Swaps in a minibinder against a bacterial putative nucleic acid-binding protein

The target is a putative nucleic acid-binding protein from bacteria, or possibly one domain of it.

Target sequence: MNSERTFVDTNILFYAYDSGSDDPRNEIAREVLADLWDREVGLLSTQVLQEFYSVATRKFKTKLSPAELRRIIALYSEWCIRDTDPLMVLNASFLAEQHTVSWYDALIIEAASRSGAKYLLTEDLQHGRDFCGLEIRNPFLELGDRATV

Starting binder: MDEEEREYYEALEELLEEVDYEEMLDYMIELLQTPAGRKVVRKFLRKNPDAFFNLPANAREASRKRAAEATEEEQ

Co-folded model of the target and the binder:
Amino acid sequence: MNSERTFVDTNILFYAYDSGSDDPRNEIAREVLADLWDREVGLLSTQVLQEFYSVATRKFKTKLSPAELRRIIALYSEWCIRDTDPLMVLNASFLAEQHTVSWYDALIIEAASRSGAKYLLTEDLQHGRDFCGLEIRNPFLELGDRATV
Amino acid sequence: MDEEEREYYEALEELLEEVDYEEMLDYMIELLQTPAGRKVVRKFLRKNPDAFFNLPANAREASRKRAAEATEEEQ
Repeated sequence: MNSERTFVDTNILFYAYDSGSDDPRNEIAREVLADLWDREVGLLSTQVLQEFYSVATRKFKTKLSPAELRRIIALYSEWCIRDTDPLMVLNASFLAEQHTVSWYDALIIEAASRSGAKYLLTEDLQHGRDFCGLEIRNPFLELGDRATV
Repeated sequence: MDEEEREYYEALEELLEEVDYEEMLDYMIELLQTPAGRKVVRKFLRKNPDAFFNLPANAREASRKRAAEATEEEQ
């Protein structure tokens, strides 16, 4: 059973590693990632790692060196699914059309679905939305304990 | 945790005390390649969560705490 497997979107990594911010989402993201590490159920894709590097070099309040960023990426390679299949790109194109989601969101949803994840953690999609058994969860909702609804 | 796993854990703690987070991360990446090493990394995370998401500010704070316990000056 894969009911606990959890795919994380780029914004979870962003808030966890942007140490110069006073944003309350930093601590929430760290707690979420720490729990996923402890239970060994965290998943992500090469796209998430690519996007993390891009946003970290451009938007982090406390600059990390390229060497530090490479090591964080290497650390999270443990979670990385195999996602070099062109069929994933084709399936994501149908998702983007059918569900009116952005291209990059469709790719993340497809990767998470193929990985067998139960949850996709992200700030950018509607909490509680379901994609054929993949449930979207926004861990940053003000309720703190997995949204009431 | 067996004796080999204990050695791995103690090496991580030593690297944390030296405030060399790049070397610590390199060692964690190596440990994650085996089940025994993954067990060590999980235990390290549980005991040192701030250091695990370790950025320069967190490293200085961790070093200050250990220095204070060893009576080392902050200066």

Every structure and effect on binding described here is a computed prediction, not a measurement.

1. The mutant is Phe53Gly, in the binder's fourth helix, where the ring packs against target Ala16, Tyr17, Arg30, Leu33 and Ala34. The modelled interface deteriorates sharply relative to the parent, the best design so far. No reliable pose emerges, probably because glycine leaves this largely nonpolar pocket empty and may also loosen the helix.

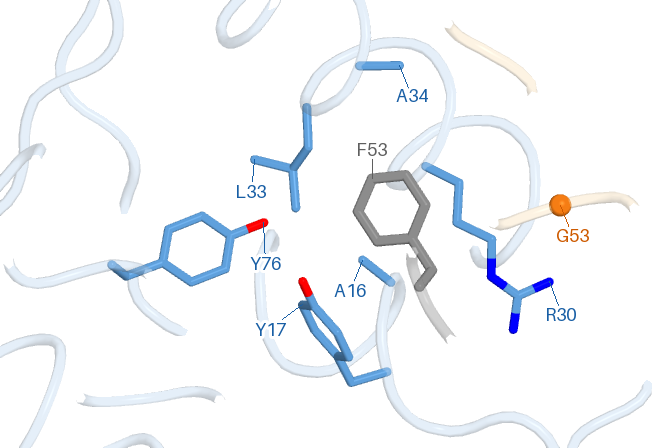
Phe53Gly, laid onto the parent's pose near target Tyr17, Arg30 and Leu33, with the old side chain gray, the new residue orange and the target's residues blue. These views use one predicted model apiece and draw its polar contacts as dashes; the description keeps to bonds found in a majority of the models.

2. Leu45Phe changes a residue in the binder's third helix that rests on target Ala34 and Trp37. The mutant comes out behind in the prediction. It cannot be placed with confidence, which suggests that a rigid ring is too bulky here.

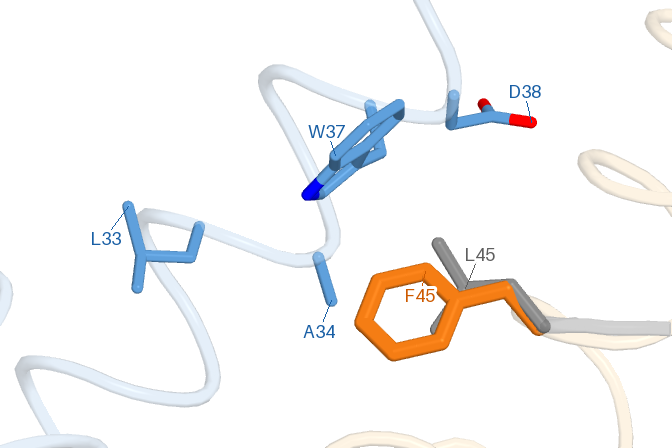
Leu45Phe beside target Ala34 and Trp37.

3. Arg38Lys and Phe52Val go in together. Binder Arg38 forms a salt bridge with target Glu78, while Phe52 lies against target Trp37 and Leu75. The modelled interface improves, and this mutant becomes the parent. Lys38 preserves the bridge, and Val52 keeps the same packing partners while adding a backbone hydrogen bond to target Tyr17. A smaller side chain may let the binder settle closer, but neither swap is tested alone.

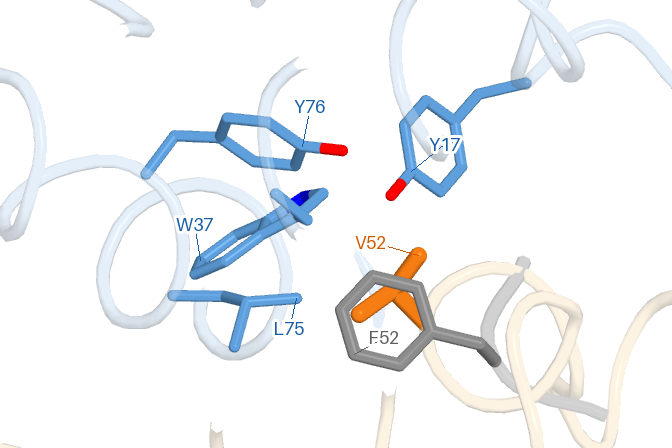
Phe52Val among target Tyr17, Trp37, Leu75 and Tyr76.

4. Phe53Tyr adds a hydroxyl to the binder ring that now touches target Tyr17, Arg30 and Leu33. By the model, this mutant is far less likely to bind. Its placement is uncertain, perhaps because the pocket has neither room nor a hydrogen-bonding partner for the hydroxyl.

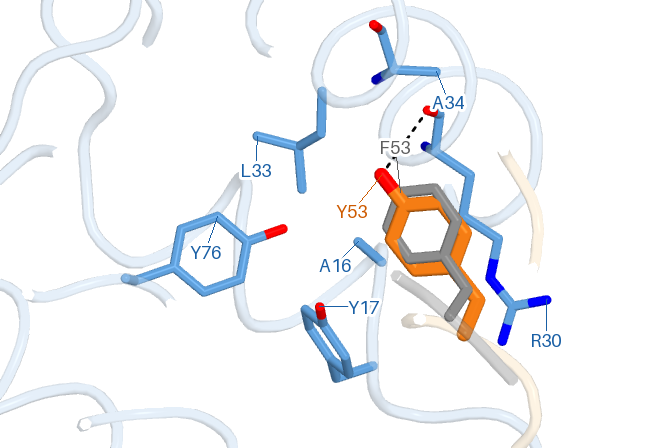
Phe53Tyr near target Tyr17, Arg30 and Leu33.

5. Asp26Gln, in the binder's second helix, replaces an acid that pairs with target Arg71. The prediction puts the mutant far behind the parent, with no dependable pose. Glutamine can form hydrogen bonds but is neutral, so the lost charge pairing is the likely cause.

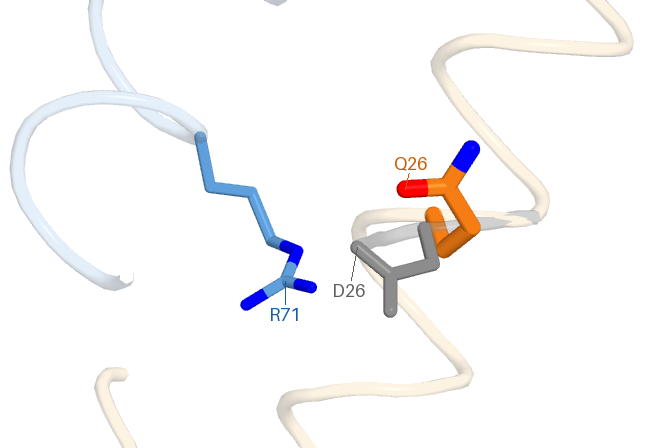
Asp26Gln next to target Arg71.

6. This mutant combines Glu22Ser with Leu45Phe. In the parent, binder Glu22 leans on target Arg71 and Leu45 on target Trp37. The modelled interface deteriorates severely, and the binder finds no settled position. Phe45 has already been unfavorable alone; removing an acid beside Arg71 may add to the damage, though that swap is not isolated.

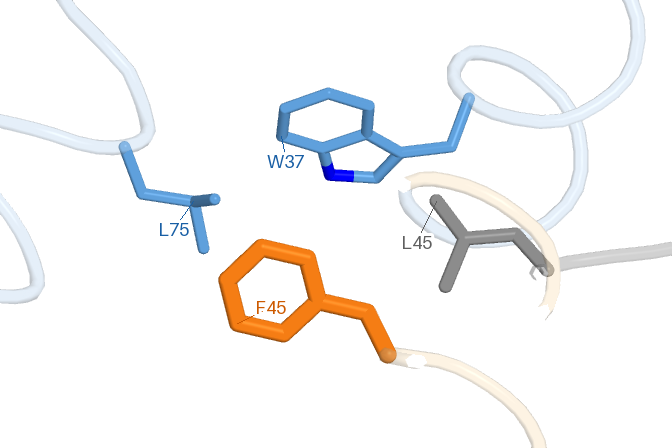
Leu45Phe, laid onto the parent's pose, with target Trp37 and Leu75.

7. Ile29Tyr alters a second-helix binder residue nestled against target Arg71, Ala74 and Leu75. The mutant is much less likely to bind, by the model. No trustworthy pose is found. A long, polar-tipped ring probably cannot fit where the compact isoleucine meets the target helix.

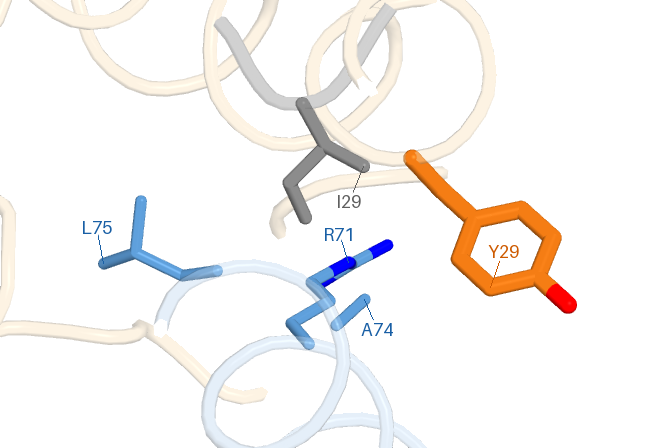
Ile29Tyr against target Arg71, Ala74 and Leu75.

8. Arg42Leu swaps a third-helix binder residue that touches Glu40, in a target loop, and forms a salt bridge with it. This mutant comes out behind in the prediction. Leu42 packs against target Trp37 and Glu40, but the bridge is gone, and binder Pro56 loses touch with target Glu68. Nonpolar contact seems a poor substitute for positive charge beside this acid.

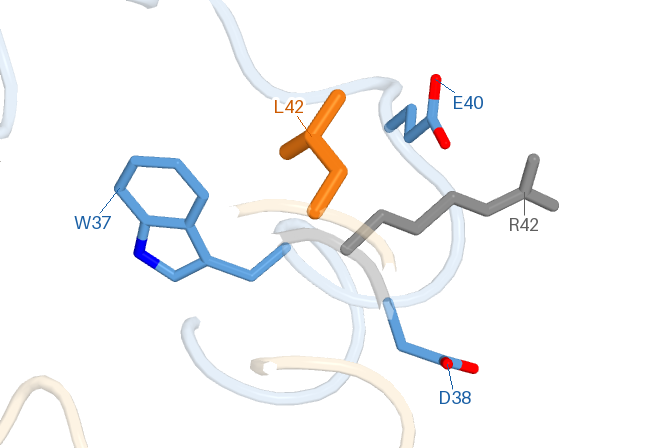
Arg42Leu with target Trp37, Asp38 and Glu40.

9. Arg42Tyr is paired with Leu45Ile, changing the binder's bridge to target Glu40 and its neighboring contact with target Trp37. The modelled interface deteriorates. Tyr42 lies against Trp37 and Glu40 and hydrogen-bonds to target Glu78, while Ile45 stays on Trp37. Elsewhere, binder Arg46 reaches target Asp38 and Pro56 reaches target Leu64, but the binder's hydrogen bonds from Val52 to target Tyr17 and from Asn58 to target Ser19 disappear, as does Val52's packing on Trp37. As in mutant 8, the missing salt bridge is a plausible cause.

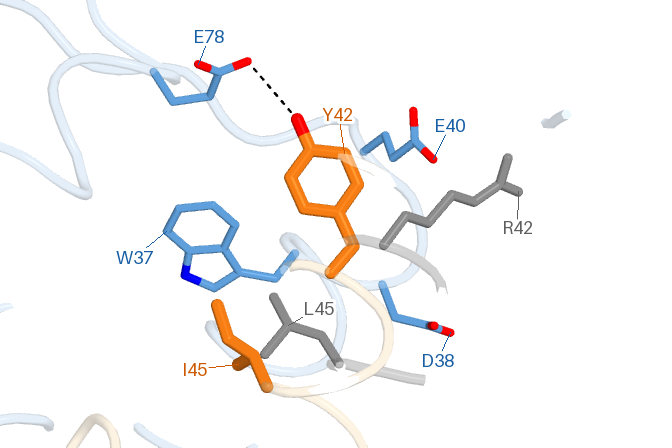
Arg42Tyr and Leu45Ile with target Trp37, Asp38, Glu40 and Glu78.

10. Phe53Trp enlarges the binder ring that sits against target Tyr17, Arg30 and Leu33. In the prediction it falls far behind. Trp53 still touches Tyr17 and Arg30 but misses Leu33, and a new contact between binder Arg46 and target Asp38 does not compensate. Taken with glycine and tyrosine, this suggests a pocket closely matched to phenylalanine.

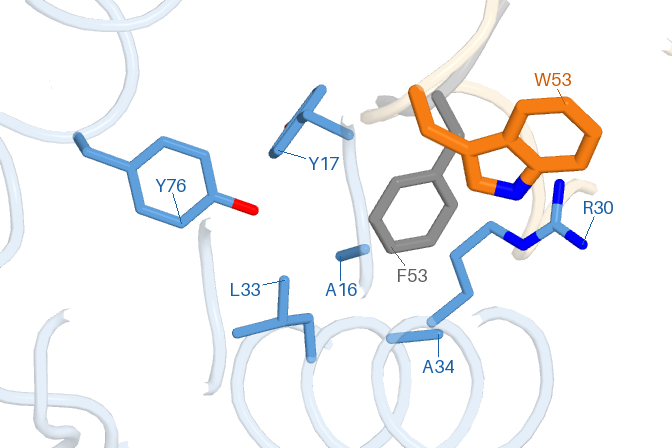
Phe53Trp near target Tyr17, Arg30 and Leu33.

11. Leu45Ile now goes in alone, at the binder position resting on target Trp37. The mutant is more likely to bind, by the model, and becomes the parent. The pose shifts, and Ile45 touches target Ala34 as well as Trp37. Binder Leu32 picks up target Leu75, Asn54 meets target Arg30, and Arg42 hydrogen-bonds to the backbone of target Asp38. Binder Val52 gives up its Tyr17 hydrogen bond and Trp37 contact, and Leu55 leaves target Ile72. Branching nearer the backbone apparently seats the helix better without adding bulk. The result also points to Tyr42 as the liability in mutant 9.

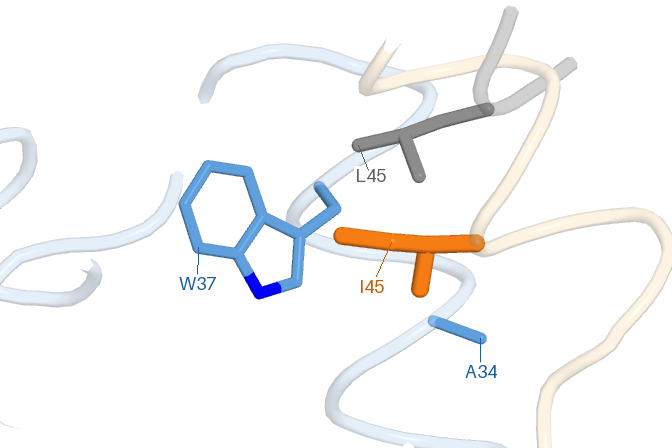
Leu45Ile against target Ala34 and Trp37.

12. Leu25Tyr and Asp26Tyr change adjacent binder residues that both touch target Arg71, the aspartate through a salt bridge. The modelled interface deteriorates badly, leaving no credible pose. Losing the acid could be enough, as mutant 5 suggests, although crowding by the rings may contribute.

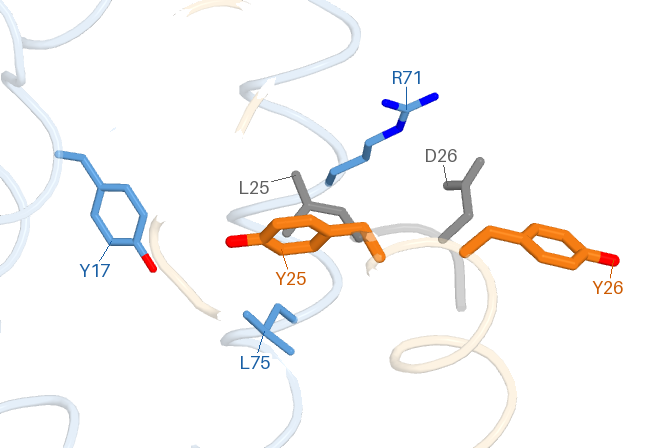
Leu25Tyr and Asp26Tyr with target Tyr17, Arg71 and Leu75.

13. Leu25Met comes with Ala57Lys. Binder Leu25 packs against target Arg71, and Ala57, in the fifth helix, only grazes target Ser19 and Gly20. The pair comes out ahead in the prediction and is carried forward. Met25 stays on Arg71, while Lys57 makes no lasting target contact. Binder Leu55 gains target Leu64, Glu68 and Ile72, and binder Glu22 no longer sits close to the like-charged Glu68. Packing of binder Asp26 on Arg71 and of Met28 on target Leu75 is lost. Flexible methionine may allow a better overall fit, but the credit cannot be divided between the swaps.

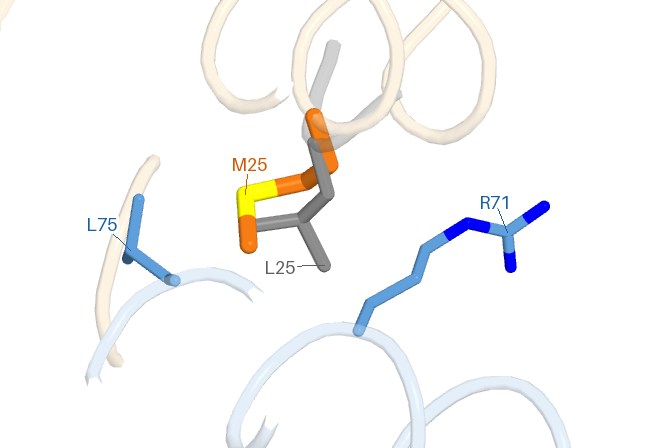
Leu25Met beside target Arg71 and Leu75.

14. Glu22Asp and Ala59Arg are made together. Binder Glu22 touches target Arg71, and Ala59, in the fifth helix, just brushes target Glu68. The modelled interface improves, making this the new parent. Asp22 keeps its contact with Arg71 and adds a salt bridge. Arg59 bridges to Glu68 and hydrogen-bonds to the backbone of Lys63 in a target loop, while binder Leu55 gains target Tyr17. Better charge pairing is the likely reason, and either swap or both could supply it.

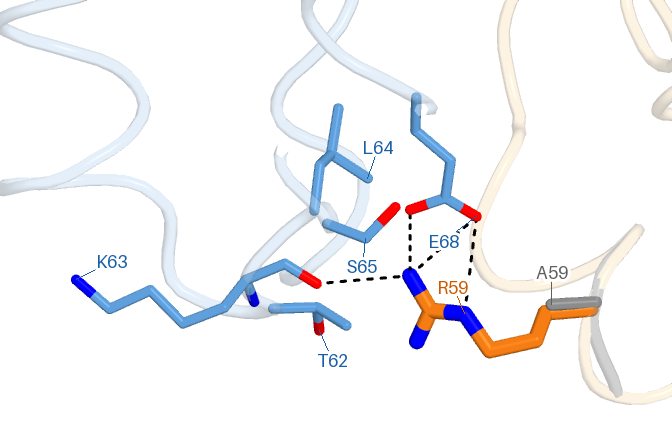
Ala59Arg with target Lys63, Leu64 and Glu68.

15. Leu55Val and Arg60Glu both fall in the binder's fifth helix. Leu55 packs against target Tyr17, Glu68 and Ile72, whereas Arg60 has no persistent partner on the target. The mutant comes out about level in the prediction, so the parent stays. Val55 touches target Leu64 and Glu68 but not Tyr17 or Ile72, and Glu60 also has no persistent partner. Both positions seem tolerant, unless opposing effects cancel.

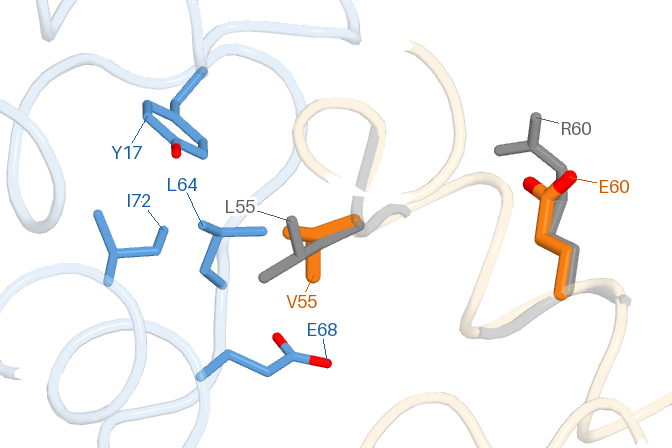
Leu55Val and Arg60Glu, with target Tyr17, Leu64, Glu68 and Ile72.

16. Ile45Phe is combined with Phe53Tyr. Binder Ile45 rests on target Ala34 and Trp37, and Phe53 on target Ala16, Tyr17, Arg30 and Leu33. By the model, binding becomes far less likely, and the pose is unresolved. Each new side chain was unfavorable alone in an earlier parent, and both sites probably still lack room.

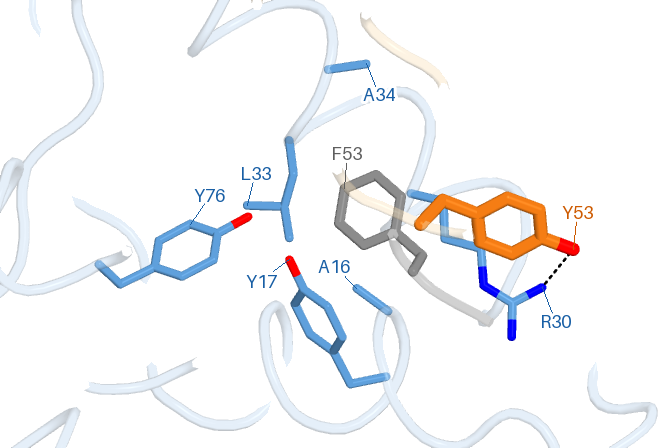
Phe53Tyr near target Ala16, Tyr17, Arg30 and Leu33.

The best design is mutant 14, which carries Glu22Asp, Leu25Met, Arg38Lys, Leu45Ile, Phe52Val, Ala57Lys and Ala59Arg. It comes out far ahead of the starting binder in the prediction, and its interface is modelled with confidence.

Final binder: MDEEEREYYEALEELLEEVDYDEMMDYMIELLQTPAGKKVVRKFIRKNPDAVFNLPKNRREASRKRAAEATEEEQ

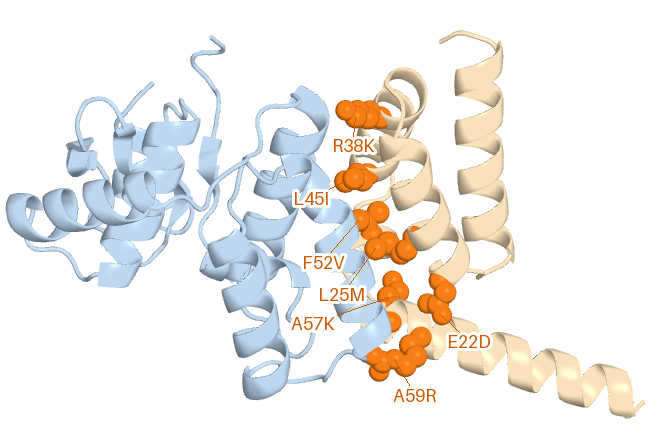
The final complex, with the target pale blue, the binder pale orange and the side chains that differ from the start as orange spheres.

The predictions favor closely fitted nonpolar side chains at the heart of this interface. Binder position 53 wants phenylalanine against target Ala16, Tyr17, Arg30 and Leu33. Position 45 does best with isoleucine on target Ala34 and Trp37, and position 29 prefers isoleucine to tyrosine beside target Arg71 and Ala74. Positions 25 and 55 accept leucine, with methionine and valine as respective alternatives.

Around that core, the predictions favor complementary charges. Target Arg71 is met by binder Asp26 and Asp22, while target Glu40, Glu78 and Glu68 pair with binder Arg42, Lys38 and Arg59, respectively. The evidence is most direct for positions 26 and 42, since the others changed only in combination. By the model, a binder should avoid neutral replacements at those two positions, aromatic rings at 29 and 45, and either emptying or overfilling the pocket around Phe53.